# Designing a minibinder against a histidine kinase

The target is a histidine kinase from Pseudomonadota, possibly a single domain of it.

Target: MCSINLDALLRSLVSDYQDAGHSIAVTGQLGRPIRSAPLALKRILSNLLDNALKFGTQVEIGLQGLAADQISITVMDRGPGIPVAELNAVLQPYYRVENSRNRDTGGSGLGLAIAQQLSLTLGGSLHLSNRDGGGLLAELRLPNRDA

Starting minibinder, the first reference: SYEEMNELALQAVKEFLKLAKEYKKKKKKNGGKGAPKLRKELKKLLQKAAKKQMKKMKKLLKKQGVDEDDAKKYFDRFKDFLERMIDALLEIVQ

Backbone model:
Amino acid sequence: MCSINLDALLRSLVSDYQDAGHSIAVTGQLGRPIRSAPLALKRILSNLLDNALKFGTQVEIGLQGLAADQISITVMDRGPGIPVAELNAVLQPYYRVENSRNRDTGGSGLGLAIAQQLSLTLGGSLHLSNRDGGGLLAELRLPNRDA
Amino acid sequence: SYEEMNELALQAVKEFLKLAKEYKKKKKKNGGKGAPKLRKELKKLLQKAAKKQMKKMKKLLKKQGVDEDDAKKYFDRFKDFLERMIDALLEIVQ
């Protein structure tokens, strides 16, 4: 755990994706340092961005401070979303009923499970919801710990 | 079943967090002295716990009668999950 500039971390992460040819919009700001684990945060956010880029379009990442000393980081897309009955299940390491011999569920499903467990480990939470008009919203909430 | 495999994964994370809490208590008690040695000990304990959980996963996959191709996929996914969690925890507890 160290003092980090979360605004800079987000923009650096997005820049890496943009250098790789992806389009990601960045909105909002925090404007103050926090105490956290930068590699763990990058792992959470990369897993969320990879999921959004794989299944959706118009990918956005937002950052804002909330009341009650919380921080909100949102990753949004315009894709098919996730059926309401499956929103909690997709956060598990093994979340699909797999037909035997079906190979299509391998690597992509683990990312949300990692993001969920790392979020809990940092004292935060991860929430998934479907957006009005289509797409998925993934919100990471973290405690706002002073640097 | 997926339910049983997920239970093994979450049990491993719970054990990892317990080991990390014990490390934090020892580090605080020593006033931060000897932290590199304690961190190496934590890493070894996490890896040992992961090996125990991987053995449980192998037994579970045999019990479920999963074919060898699917068993390899589920086991490799389990190993990757545990390794990623260990790496993240070691950063977090610094």
């Amino acid at each position: 755990m160290c003092s980090i500039n979360l605004d800079a971390l987000l923009r650096s992460l997005v820049s890496d994706y943009q250098d790789a040819g992806h389009s990601i919009a960045v909105t909002g700001q925090l404007g103050r340092p926090i105490r956290s684990a930068p590699l763990a945060l990058k792992r959470i956010l990369s897993n969320l961005l990879d999921n959004a880029l794989k299944f959706g379009t118009q990918v956005e990442i937002g950052l804002q401070g909330l009341a009650a000393d919380q921080i909100s980081i949102t990753v949004m897309d315009r894709g098919p979303g996730i059926p309401v009955a499956e929103l909690n299940a997709v956060l598990q390491p093994y979340y699909r009923v797999e037909n035997s011999r079906n190979r299509d569920t391998g690597g992509s499903g683990l990312g949300l499970a990692i993001a969920q467990q790392l979020s809990l480990t940092l004292g935060g939470s991860l929430h998934l919801s479907n957006r009005d008009g289509g797409g998925l919203l993934a919100e990471l909430r973290l405690p706002n710990r002073d640097a | 079943s997926y339910e049983e495999m997920n239970e093994l994964a979450l049990q491993a994370v719970k054990e990892f967090l317990k080991l990390a809490k014990e490390y934090k208590k020892k580090k605080k008690k020593n006033g931060g002295k000897g932290a590199p040695k304690l961190r190496k000990e934590l890493k070894k304990l996490l890896q040992k716990a992961a090996k125990k959980q991987m053995k449980k996963m192998k037994k579970l996959l045999k019990k479920q009668g999963v074919d060898e191709d699917d068993a390899k996929k589920y086991f490799d996914r389990f190993k990757d999950f545990l390794e990623r969690m260990i790496d993240a925890l070691l950063e977090i507890v610094q």

All structures and effects on binding here come from computation, not experiment.

## 1. N6Q/L10A/R77M

Does N6Q/L10A/R77M improve complementarity with the target?

Result: No, predicted binding worsens. In binder helix 1, glutamine shifts position 6's hydrogen bond from the backbone of target Y94 to P93, and A10 loses leucine's faint contacts. In helix 3, methionine cannot make arginine's hydrogen bond to the target's P93 backbone. Disturbing these bonds plausibly costs binding.

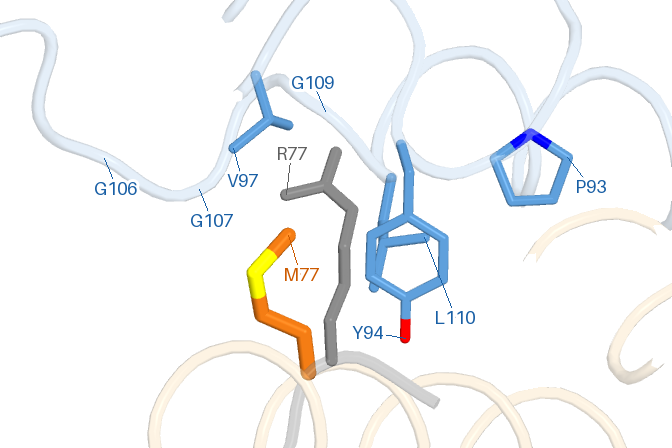
R77M near target P93, Y94 and L110, with the old side chain gray, the new one orange and target residues blue. Only one of the repeated predictions is pictured each time, with dashes for its possible hydrogen bonds; only those that persist from model to model count as bonds in the text.

## 2. R84H

Should R84H go into affinity maturation?

Result: Optional; predicted binding seems unaffected, so the reference stays. Both side chains rest against target I114 from helix 3, suggesting that this contact does not need arginine.

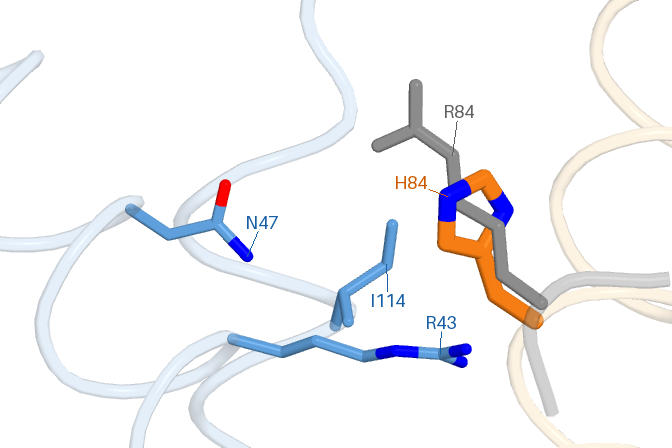
R84H with target R43, N47 and I114.

## 3. Y2L/L10F/M85I

How would Y2L/L10F/M85I change engagement with the target?

Result: Predicted engagement stays about the same, and the reference stands. Leucine keeps tyrosine's contacts with target Y94, Y95 and R96, and F10 reaches target P93. Binder position 85 trades target L118 for I114 while retaining Q117.

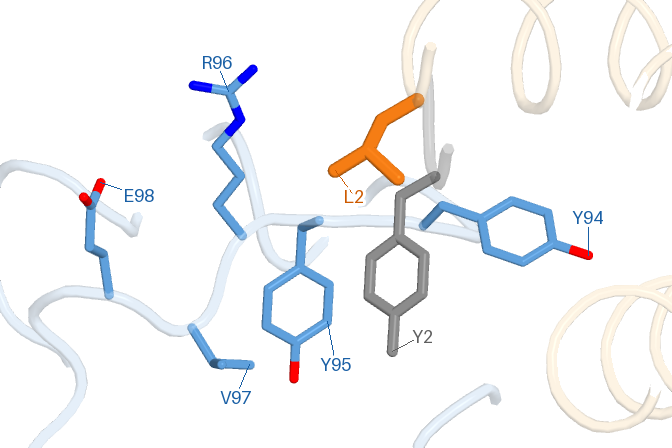
Y2L beside target Y94 through E98.

## 4. Y2E/N6Q/Q94L

What would you anticipate from Y2E/N6Q/Q94L?

Result: A large predicted decline. E2 only grazes the target loop that tyrosine covered, Q6 again bonds to target P93 instead of Y94, and binder R77 loses its hydrogen bond to P93. The binder's terminal residue 94 hardly meets the target either way, so the loosened loop is the likelier cause.

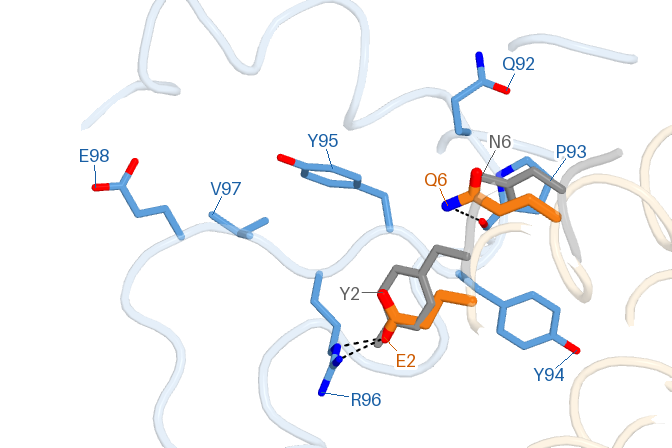
Y2E/N6Q along target Q92 through E98.

## 5. L10N

Does L10N make a better match to the target?

Result: Yes, predicted binding improves, and this variant becomes the reference. Leucine and asparagine both just brush target Q92 and Q117. A polar amide may suit those neighbours, but the contacts do not explain the gain.

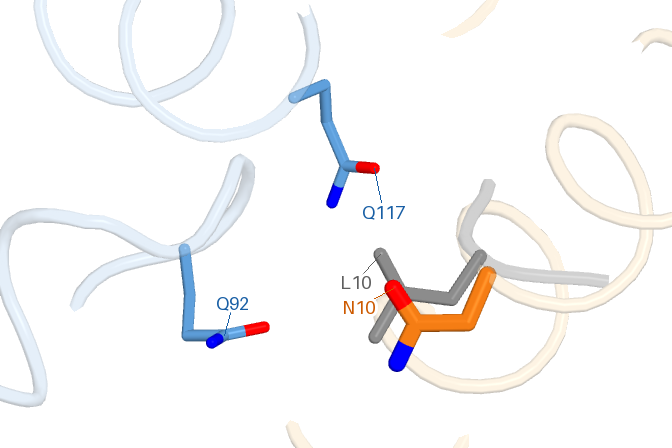
L10N with target Q92 and Q117.

## 6. M5E/N6D/A88S

Is M5E/N6D/A88S worth taking into maturation?

Result: No; it is predicted to undermine binding severely. The complex cannot be placed reliably, so the new contacts are unknown. In the reference, binder M5 and N6 meet target Y94, and A88 meets target L118. Acids may suit Y94 poorly, and aspartate lacks asparagine's hydrogen-bond donor, but these are conjectures.

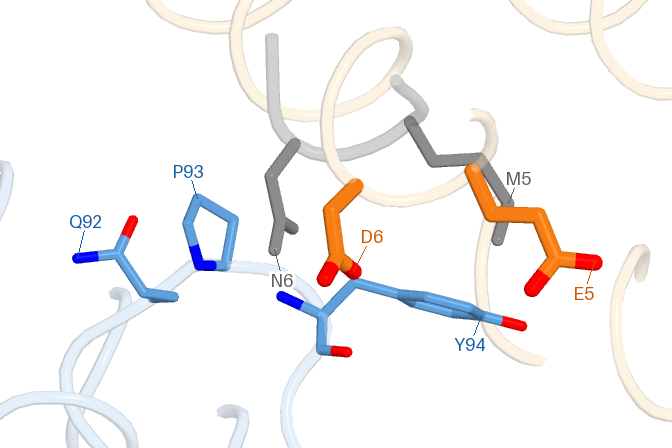
M5E/N6D with target Q92, P93 and Y94.

## 7. V13Y/M57I/F81Y

What would V13Y/M57I/F81Y do to engagement?

Result: It weakens predicted engagement. Yet Y13 adds hydrogen bonds to target Q117 and T121, I57 in helix 2 settles against target Y94, and Y81 keeps phenylalanine's neighbours. Burying a hydroxyl by target L110, A113 and I114 may be costly, as may losing binder E91's salt bridge to target R43. Neither effect is isolated.

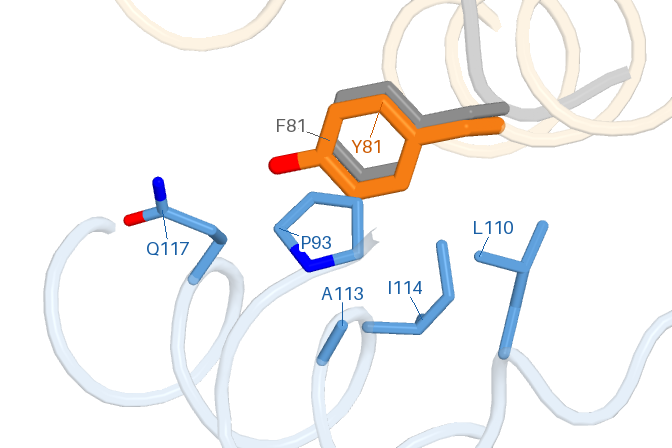
F81Y among target P93, L110, A113, I114 and Q117.

## 8. I92A

If you tried I92A, what would you expect?

Result: A decline in predicted binding. At the end of helix 3, isoleucine lies against target A40 and T121, whereas alanine merely skims A37 and A40. This single change suggests that the site needs hydrophobic bulk.

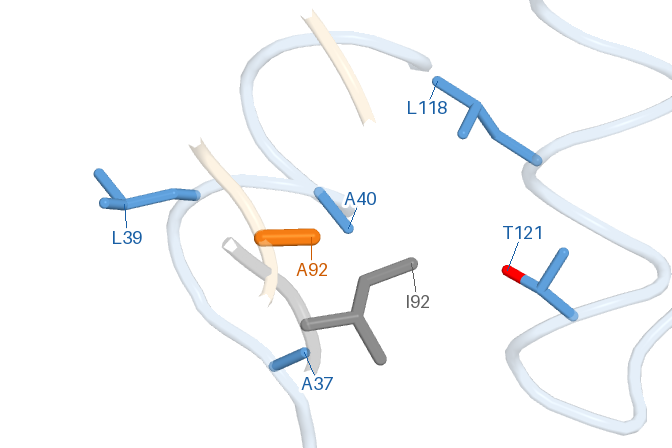
I92A near target A37, A40, L118 and T121.

## 9. A88Y

Does A88Y improve complementarity?

Result: No, predicted binding is essentially unchanged, and the reference stays. Tyrosine keeps alanine's contact with target L118 and adds R43 and I114. There appears to be room for a ring, but little reward.

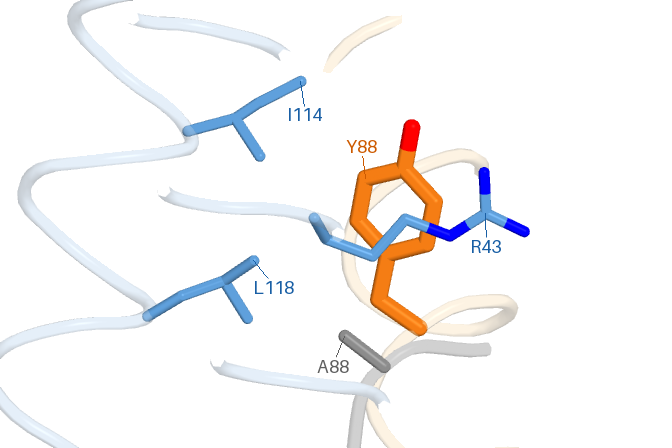
A88Y with target R43, I114 and L118.

## 10. D80E/R84A/M85I

Should D80E/R84A/M85I go forward?

Result: Yes; it seems to boost predicted binding and becomes the reference. Along helix 3, E80 stays against target L110, A84 meets target R43 as well as I114, and I85 keeps target Q117 but releases I114. Binder L89 gains target T121, while E91 gains a backbone bond to target M1 and loses its R43 salt bridge. Removing a positive charge near R43 might help, although R84H alone made little difference, and no single change can claim the gain.

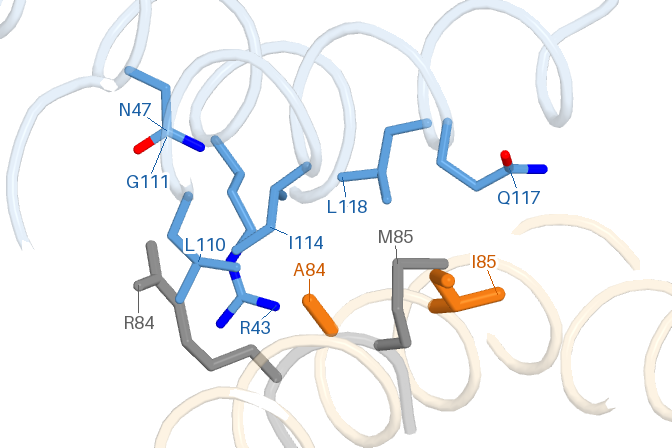
R84A/M85I near target R43, I114, Q117 and L118.

## 11. N6W/M57Q/Q94K

How would N6W/M57Q/Q94K affect engagement?

Result: It greatly weakens predicted engagement. W6 loses the hydrogen bond to target Y94, Q57 gives up methionine's contact with it, and binder R77 and F78 lose their hydrogen bonds to the same loop. Binder K94 remains peripheral. Tryptophan may be too bulky for this close polar fit.

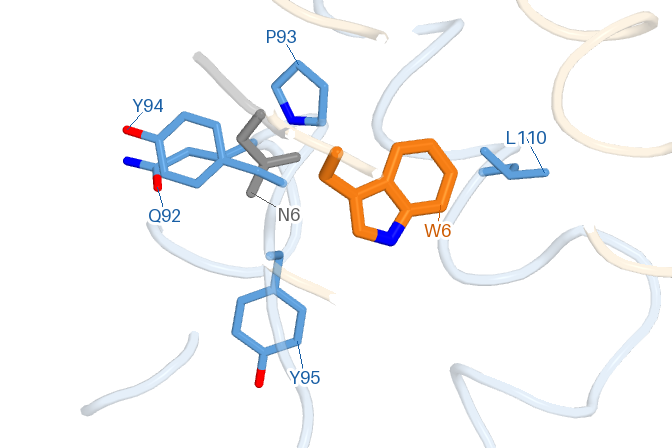
N6W near target Q92, P93, Y94 and Y95.

## 12. N6S/E80A/E91Y

What outcome would you anticipate for N6S/E80A/E91Y?

Result: A steep predicted decline. S6 bonds to target P93 instead of Y94, and A80 no longer reaches target L110. Y91 lies along target A37, P38 and L39 but forfeits glutamate's hydrogen bonds to the M1, L39 and A40 backbone. Both ends of the interface change, so the cost may be shared.

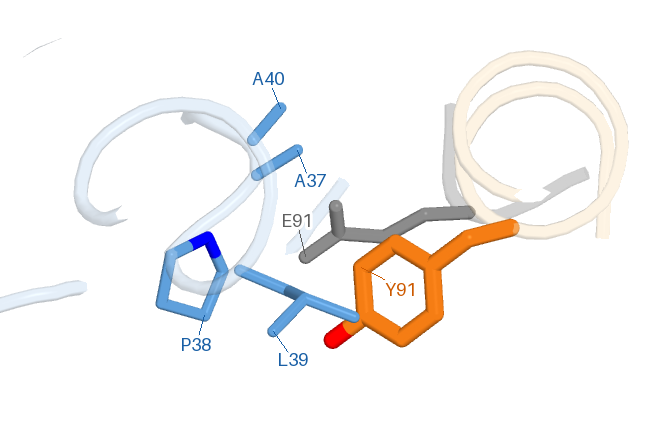
E91Y beside target A37, P38, L39 and A40.

## 13. Y2N/L45K/F78L

Does Y2N/L45K/F78L improve the fit?

Result: Yes, predicted binding improves, making this the reference. N2 gives up target Y95 and R96 but keeps Y94 and hydrogen-bonds to E98. L78 loses phenylalanine's packing against target Y94 while preserving the backbone bond, and position 45 in helix 2 stays off the interface. Binder Y74 and R77 now reach target V97, so the changes together may seat the loop better.

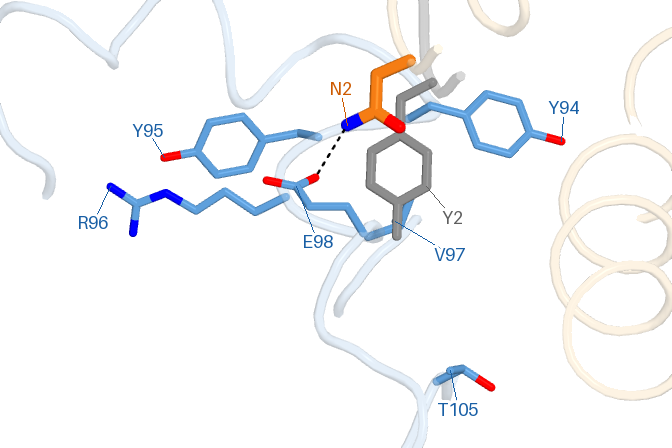
Y2N near target Y94 through E98.

## 14. K73E/Y74Q/A88Y

Should K73E/Y74Q/A88Y enter maturation?

Result: No; it seems to undermine predicted binding. Position 73 has only glancing contacts before and after. Q74 keeps target Y94 but loses tyrosine's packing and hydrogen bond with V97, while Y88 adds target L39, A40 and R43. Since A88Y was neutral in an earlier reference, suspicion falls on Y74Q, though it is not tested alone.

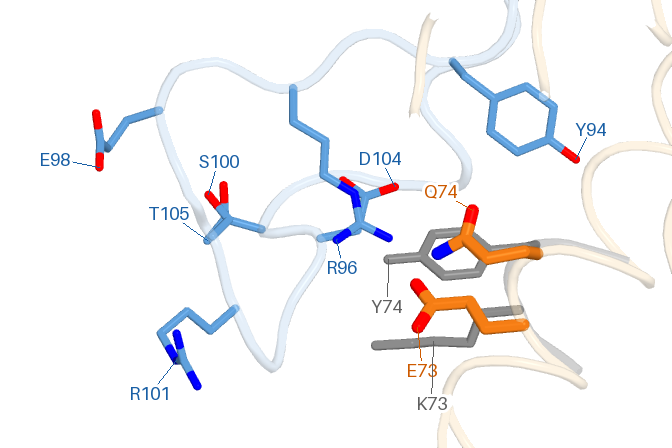
K73E/Y74Q near target Y94, R96, S100 and T105.

## 15. N10Q/A84Y/I85S

How would N10Q/A84Y/I85S alter engagement?

Result: It sharply weakens predicted engagement. Q10 remains marginal, and Y84 meets the same target residues as alanine, R43 and I114. S85 scarcely reaches target Q117, which isoleucine rested against. Lost hydrophobic packing at 85 or crowding at 84 could be responsible.

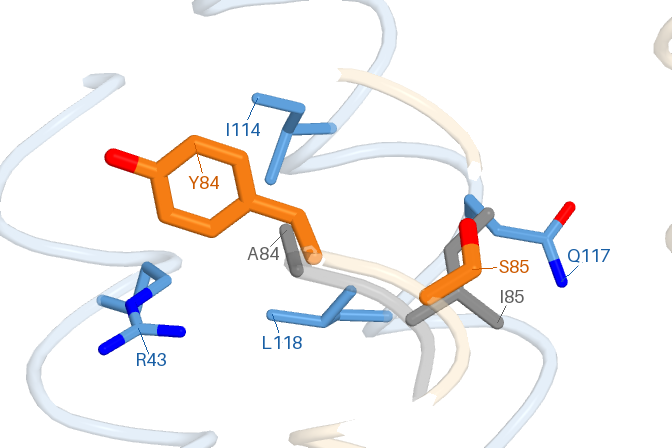
A84Y/I85S with target R43, I114, Q117 and L118.

## What the target favors

Variant 13 is the best overall and is predicted to bind far better than the start. It carries Y2N/L10N/L45K/F78L/D80E/R84A/M85I.

Final sequence: SNEEMNELANQAVKEFLKLAKEYKKKKKKNGGKGAPKLRKELKKKLQKAAKKQMKKMKKLLKKQGVDEDDAKKYFDRLKEFLEAIIDALLEIVQ

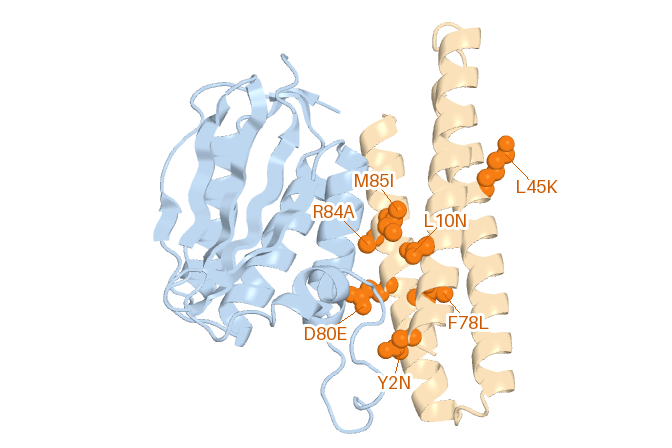
The final complex, with the target pale blue, the binder pale orange and side chains that differ from the start as orange spheres.

At the target loop around P93, Y94 and V97, the predictions favor hydrogen bonds from binder N6, Y74 and R77 and the backbone of residue 78, with M5 and M57 resting against Y94. Every variant replacing N6 fares worse, though each carries other changes too. Nearby, the best design places asparagine at binder positions 2 and 10, with only the latter's benefit isolated.

Along the target's helical surface, the predictions favor hydrophobic side chains: binder F81 against L110, A113 and I114, I85 against Q117, and L89 and I92 against T121. Alanine suffices at 84 and 88. Acidic residues complete the interface, with binder E80 beside target L110, D87 paired with target R43, and E91 bonded to the target's L39 and A40 backbone.

The predictions argue against shrinking I92 and, less directly, against making position 85 small and polar or giving up the hydrogen bonds of N6, Y74, R77 and E91. Added contacts alone do not ensure better predicted binding.